The target is an Smr domain-containing protein from a Spirochaetota bacterium, possibly just one domain of it: MIKGNTDNSDEYIIIELSDTIDLHCFHPKDIKGILDEFLDNALTKRYKKVEIIHGKGKSVNKSIVHNYLKQDPRIINFFDKPGNWGTTVVILKNGE

The starting binder is a nanobody: QVQLQESGGGLVQPGGSLRLSCAASGSDFTLYNAGWYRQVPGKERELVATINSNGFTVFADSARGRFTISRGNAKNTVYLQMNNLKPEDTAVYYCWSFNSRFGEAATWGQGTQVTVSS

Structure prediction before any mutation:
Amino acid sequence: MIKGNTDNSDEYIIIELSDTIDLHCFHPKDIKGILDEFLDNALTKRYKKVEIIHGKGKSVNKSIVHNYLKQDPRIINFFDKPGNWGTTVVILKNGE
Amino acid sequence: QVQLQESGGGLVQPGGSLRLSCAASGSDFTLYNAGWYRQVPGKERELVATINSNGFTVFADSARGRFTISRGNAKNTVYLQMNNLKPEDTAVYYCWSFNSRFGEAATWGQGTQVTVSS
């Protein structure tokens, strides 16, 4: 809903269905398993986009996440979130 | 800064159940990532279960199907319901949480002992 069902105040915020998982405090050994389940859950809920927080710079968790995403057939695309917060945006293949 | 306190540990026979609680002072856990780790002396800590701010949960294979994790809406509390307990579940269980908006290290509870013994 863009507009029109409120009075003259157009302050609706349309929140696209999505989720964010923050992995920055997990041990690297747990990252792949958590990420796999997170992506499965996102596809089941028909999210088109999710965010993965892994930490800035050369974090071990970022490397694990990006290496995982490069080979995952559930993913259309992924990229660094603008603003350099240690977050990767993931565009999901919506099962079509 | 969040302070965490676990409760609900104890001695139980195999096949029994326990409910662990993690209470956060002055905080609303719906805004936090939270979970439970456990540790047997001499071994690395092992993830048991986690819940993110949107309610997404993950369980270790050893806990899947036997344990559930939830939040208390009226309390700043996270629960771990442990059913069909086995001797291998004997460990110190630590509540753990962090808030993504600060990018800070996790906060840990003091731990609660769970002992499963025939």

The site combines strand residues (D19 to D22, I53), a loop (H24, C25, F26) and a helical face (D30, I34, E37, F38, N41), mixing hydrophobic side chains with acidic ones. Numbering is sequential along each chain and follows no antibody scheme. All structures and binding changes described here are computational predictions rather than observations. Each step mutates the parent sequence, meaning the best design so far.

The first step is A105F in the binder's CDR3, where alanine only grazes target C25. The mutation is predicted to be deleterious. Phenylalanine makes no more than the same glancing contact, so the added bulk seems to find nothing useful to rest on. A105 stays.

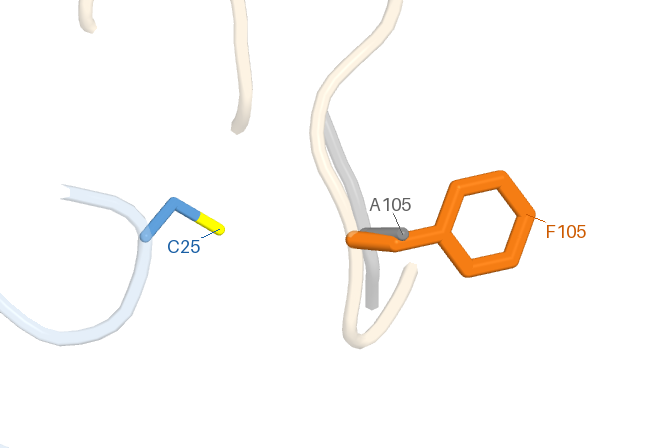
A105F beside target C25, with the old side chain in gray, the new one in orange and the target in blue. Each close-up shows one of several predicted models, with close polar atoms joined by dashes; the text follows the consensus of the predictions, so the two can differ.

V58G removes a CDR2 side chain that lies against I34 and E37 on the target's helix. The variant ranks far lower, and the model cannot place it reliably. Losing the valine probably leaves a gap over I34, and glycine may also loosen the backbone. The parent sequence is unchanged.

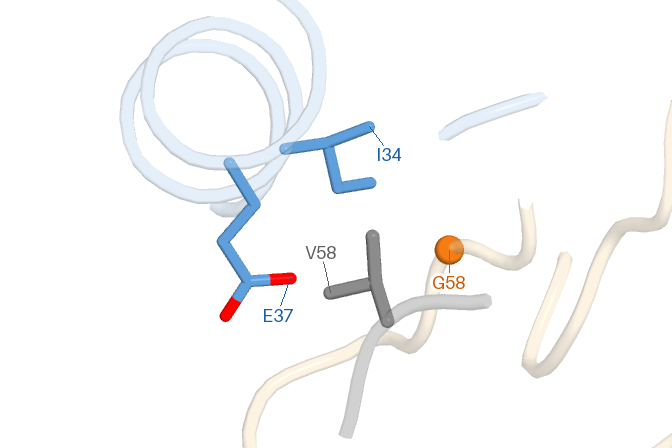
V58G with target residues I34 and E37.

In CDR3, F98 nestles against target D22, H24, C25 and F26. Replacing it with lysine, F98K, is predicted to diminish binding sharply, and no dependable complex emerges. A positive charge near D22 might look attractive, but it apparently cannot replace a flat, nonpolar ring against this loop.

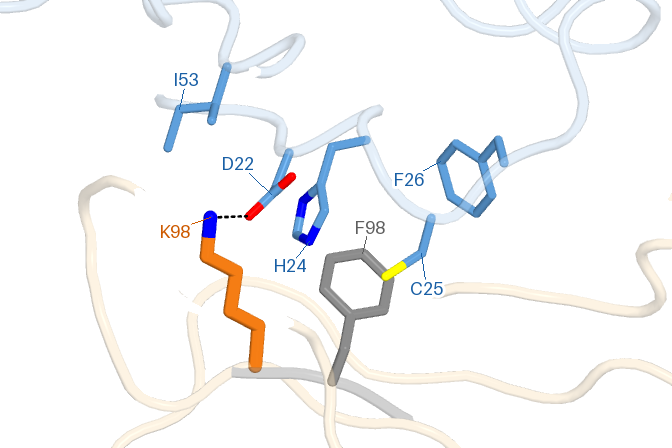
F98K with target D22, H24, C25, F26 and I53.

E104S changes a CDR3 residue whose backbone forms a hydrogen bond with target H24. The predicted effect is negative. Serine only brushes H24, binder F98 loses target F26, and binder S100 loses its hydrogen bond to target D22, although framework Y37 gains contact with F26. A side chain can influence where its backbone sits, which may explain these changes along CDR3.

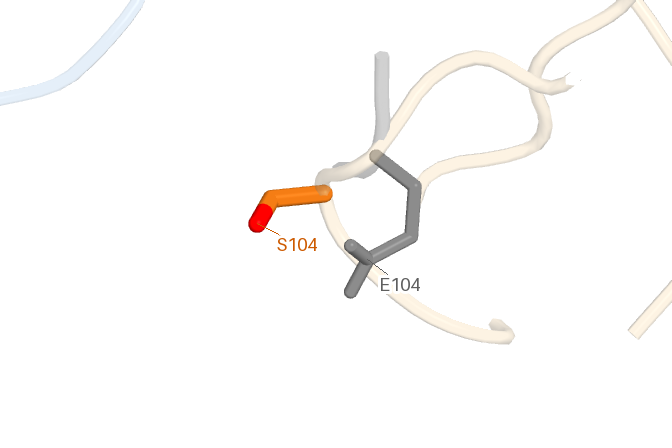
E104S, with no target residue near enough to draw.

Binder S100, also in CDR3, touches target D22 and hydrogen-bonds to it. With S100G, the design is less likely to bind, by the model. Glycine hardly reaches D22, and binder N52 loses its bond to target D19. The serine hydroxyl, a good partner for a carboxylate, appears worth keeping.

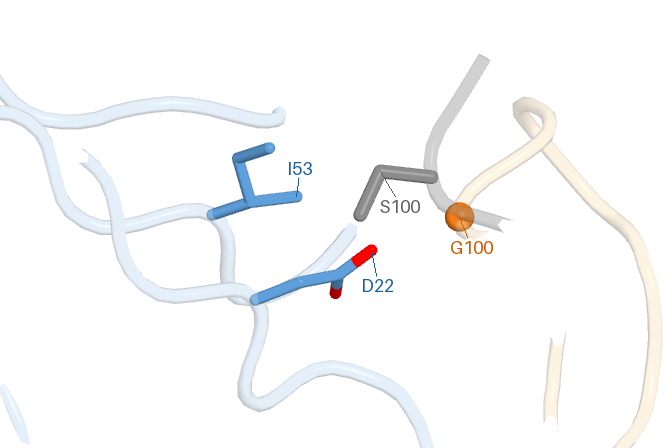
S100G alongside target D22 and I53.

F98L puts a branched hydrophobic side chain in place of the ring that meets target D22 and H24 to F26. It ranks lower. Leucine retains D22, H24 and C25 but misses F26. The hydrogen bonds from binder S100 and E104 disappear too, as does the salt bridge from framework E44 to target K29. Hydrophobicity seems to do only part of the job, with the ring's reach and shape supplying the rest.

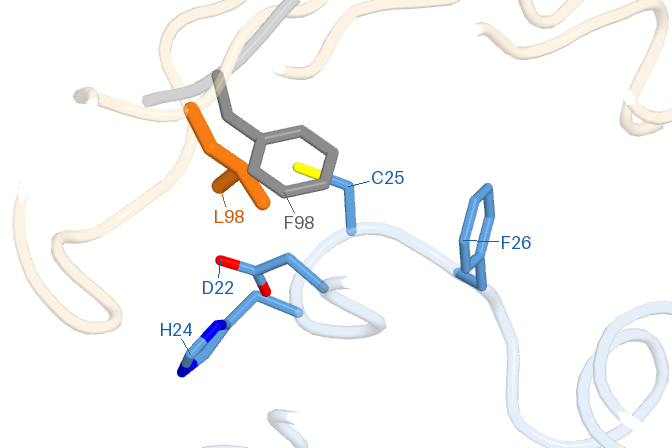
F98L among target D22, H24, C25 and F26.

Over in CDR2, F56 spans target I21 on a strand and E37, F38 and N41 on the helix. F56M is predicted to be deleterious. Methionine holds on to F38 and N41 but gives up I21 and E37, suggesting that a slim, flexible chain covers this surface less well than a broad ring.

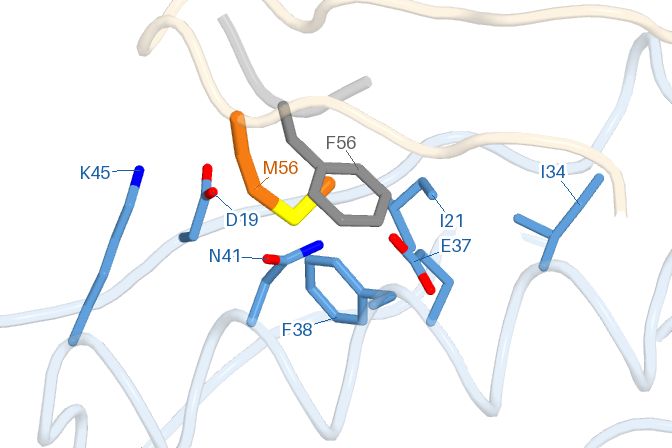
F56M with nearby target residues, including I21, E37, F38 and N41.

F98Y adds just a hydroxyl to the binder ring lying against target D22, H24, C25 and F26. The predicted effect is strongly negative, and the model finds no trustworthy arrangement for the pair. The hydroxyl may lack room or a hydrogen-bonding partner, though there are no contacts to confirm this. F98 stays.

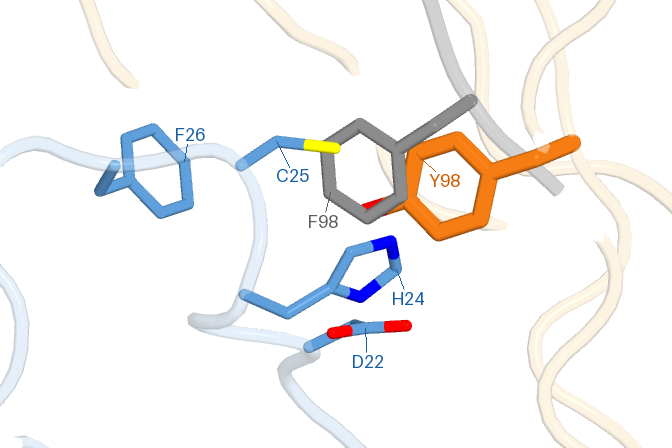
F98Y shown with target D22, H24, C25 and F26.

E104F installs an aromatic residue where the binder's backbone bonds to target H24. This is predicted to diminish binding. Phenylalanine makes no lasting contact with the target, and a new hydrogen bond from framework Y37 to the backbone of target H27 does not compensate. As with serine, the H24 bond is gone, so glutamate may help hold CDR3 in a suitable shape.

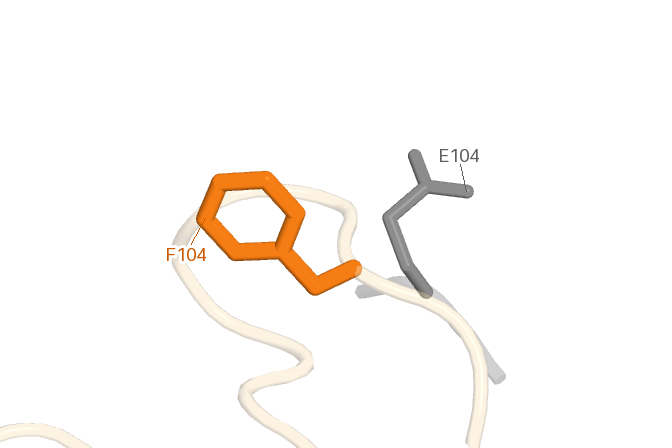
E104F, with no target residue within drawing distance.

V58N swaps the valine resting on target I34 and E37 for a polar residue of similar size. The variant is much less likely to bind, by the model, which gives it no well-defined position. Taken with V58G, this suggests that the spot needs nonpolar bulk, since an amide against I34 would shed water for little return.

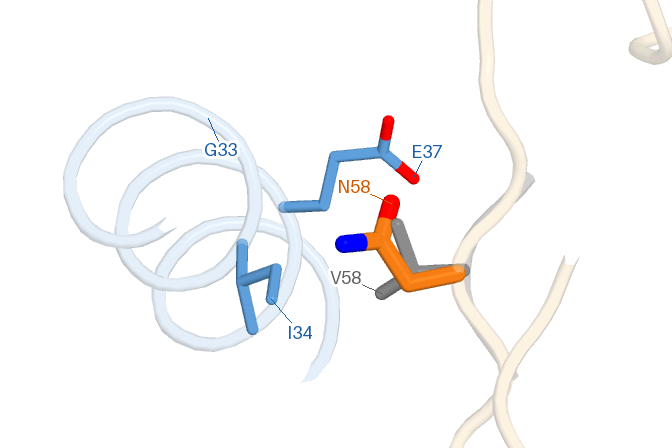
V58N overlaid on the parent's pose, with target G33, I34 and E37.

A106 in CDR3 sets its methyl group against target C25. A106K ranks far lower and yields no reliable binding geometry. A long, charged side chain is probably hard to accommodate where alanine fits so closely.

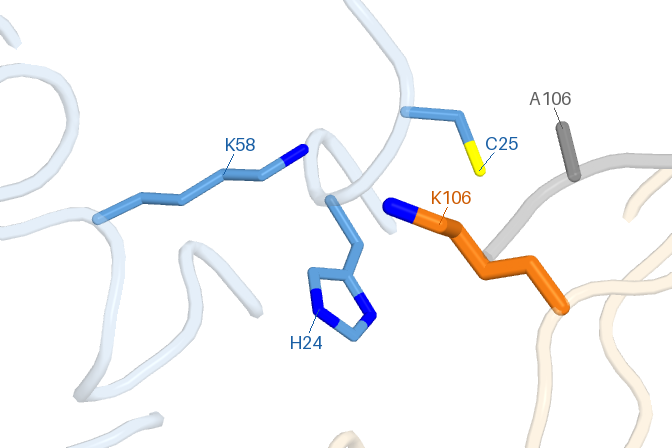
A106K near target H24, C25 and K58.

G103N adds a side chain to a CDR3 position that only skims target H24. It is predicted to be roughly neutral. Asparagine lightly touches target H24, G55 and K56 without engaging any firmly, as might be expected at the rim of an interface. The mutation is not carried forward.

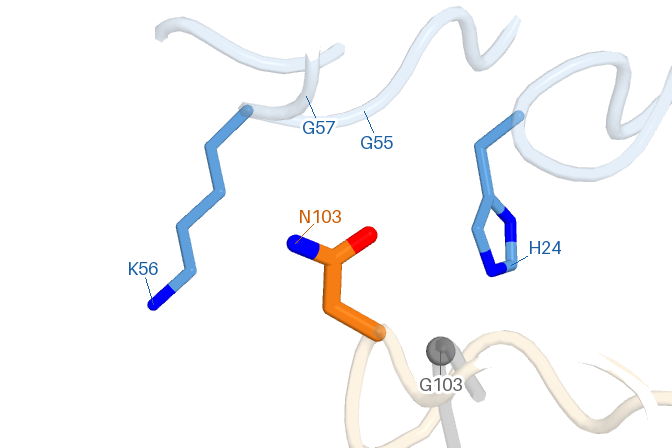
G103N with target H24, G55, K56 and G57.

A106W replaces the small binder residue next to target C25 with the largest side chain available. It is predicted to be highly deleterious, and the model cannot settle on a complex. Lysine and tryptophan differ in chemistry but are both large, so lack of space is the likeliest shared cause.

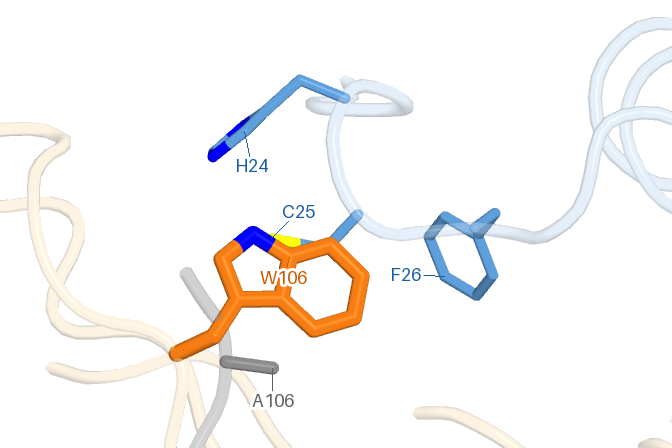
A106W overlaid on the parent's pose, with target H24, C25 and F26.

In CDR2, N52 hydrogen-bonds to target D19 and the backbone of T20. N52K is predicted to diminish binding greatly, leaving no convincing placement. Although D19 offers an opposite charge, target I21 and F26 are also close, and lysine may be pushed into surroundings too nonpolar for it.

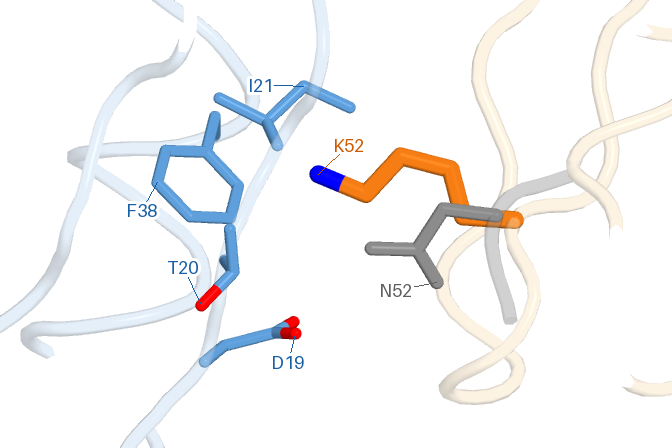
N52K overlaid on the parent's pose, with target D19, T20, I21 and F38.

S100D turns the binder serine that bonds to target D22 into an acid. The variant ranks far lower, and its binding mode is unresolved. Two neighboring carboxylates probably repel, and aspartate, like glycine, has no hydroxyl to donate a hydrogen bond. The parent sequence is still the starting nanobody.

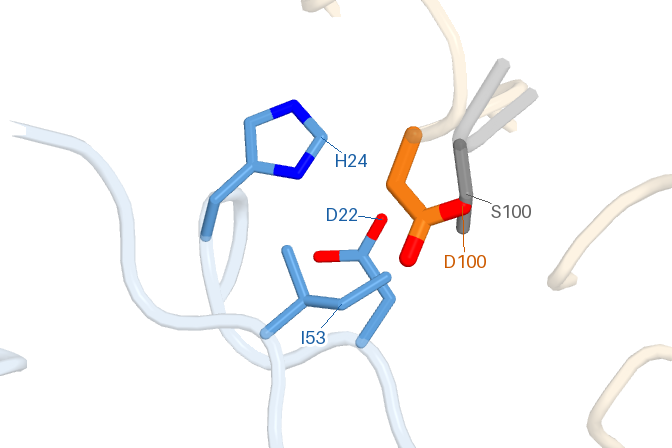
S100D overlaid on the parent's pose, with target D22, H24 and I53.

N52F exchanges the asparagine bonded to target D19 and T20 for a nonpolar ring. It is predicted to boost binding and becomes the parent sequence. Those hydrogen bonds vanish, and F52 instead lies against target I21 and F26. Covering this hydrophobic patch seems to be worth more than polar bonds that must compete with water.

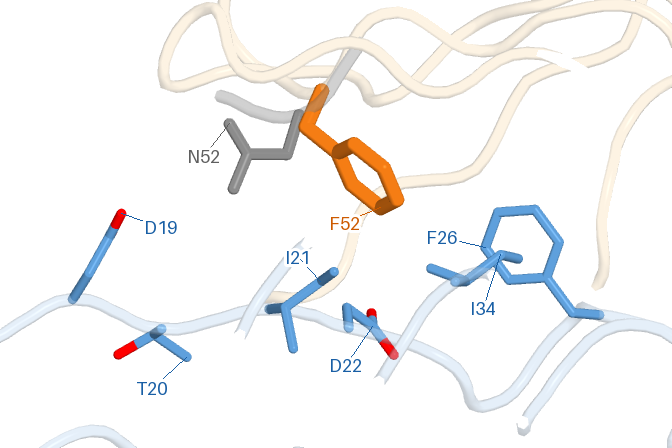
N52F with target D19, T20, I21, D22, F26 and I34.

F52T replaces that ring on target I21 and F26 with a small side chain capable of hydrogen bonding. The predicted effect is strongly negative, so F52 stays. Threonine bonds to D19 and touches I21, but loses F26, and the nanobody shifts. Binder S53 gains a bond to target D19, while binder N54 leans on D19 and moves its hydrogen bond to the backbone of target S18. Framework Y37 and L47 both lose target D30. The new polar contacts apparently cannot make up for the ring.

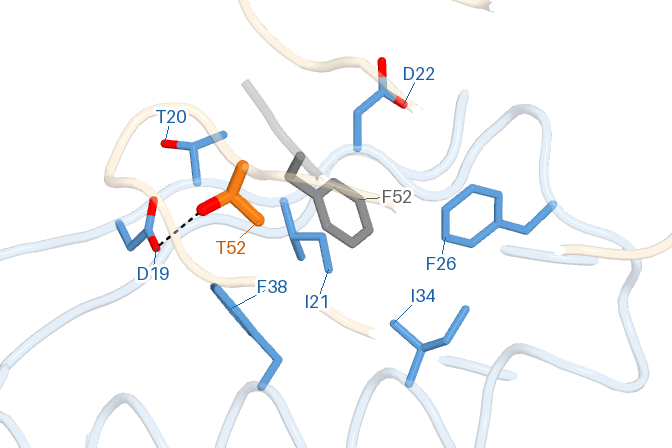
F52T with surrounding target residues, including D19, I21 and F26.

W96D, made on the parent carrying F52, replaces a CDR3 tryptophan lying against target C25 and F26 with a small acid. It is predicted to be beneficial and is kept. D96 has no persistent target contact. Binder S100 now rests against target H24 instead of D22, while still hydrogen-bonding to D22. Framework Y37 loses its bond to target D30, and L47 loses target I34. These contacts do not explain the gain, although removing a bulky ring may let CDR3 settle differently.

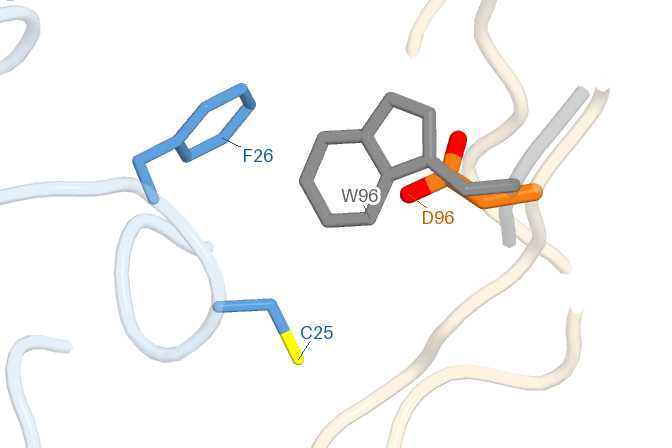
W96D beside target C25 and F26.

The best design carries N52F and W96D, ranks far higher than the start and has a confidently predicted interface: QVQLQESGGGLVQPGGSLRLSCAASGSDFTLYNAGWYRQVPGKERELVATIFSNGFTVFADSARGRFTISRGNAKNTVYLQMNNLKPEDTAVYYCDSFNSRFGEAATWGQGTQVTVSS

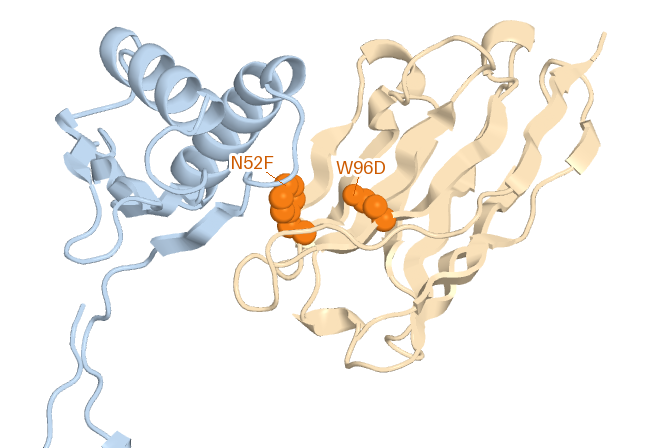
The whole final complex, with the target in pale blue, the binder in pale orange and the side chains changed by N52F and W96D as orange spheres.

Against this target, the predictions favor a hydrophobic center built on binder phenylalanines: F52 over target I21 and F26, F56 between I21 and the helix, and F98 against D22 and the H24 to F26 loop. Binder V58 supplies compact nonpolar bulk at target I34, while binder L47 and T50 help cover F26.

Around that center, the favored design has polar contacts from binder N54 to target D19, S100 to D22, the E104 backbone to H24, and framework R64 to E37. Serine at 100 and glutamate at 104 outrank the replacements tried, while N54 and R64 are untested. Position 96 does better with aspartate than tryptophan, though whether size or charge matters is unclear.

The changes to avoid in the binder, by the model, are large residues at 106, an acid at 100, lysine or threonine at 52, glycine or asparagine at 58, and methionine at 56. Position 98 is best left as phenylalanine, since even tyrosine is predicted to diminish binding sharply.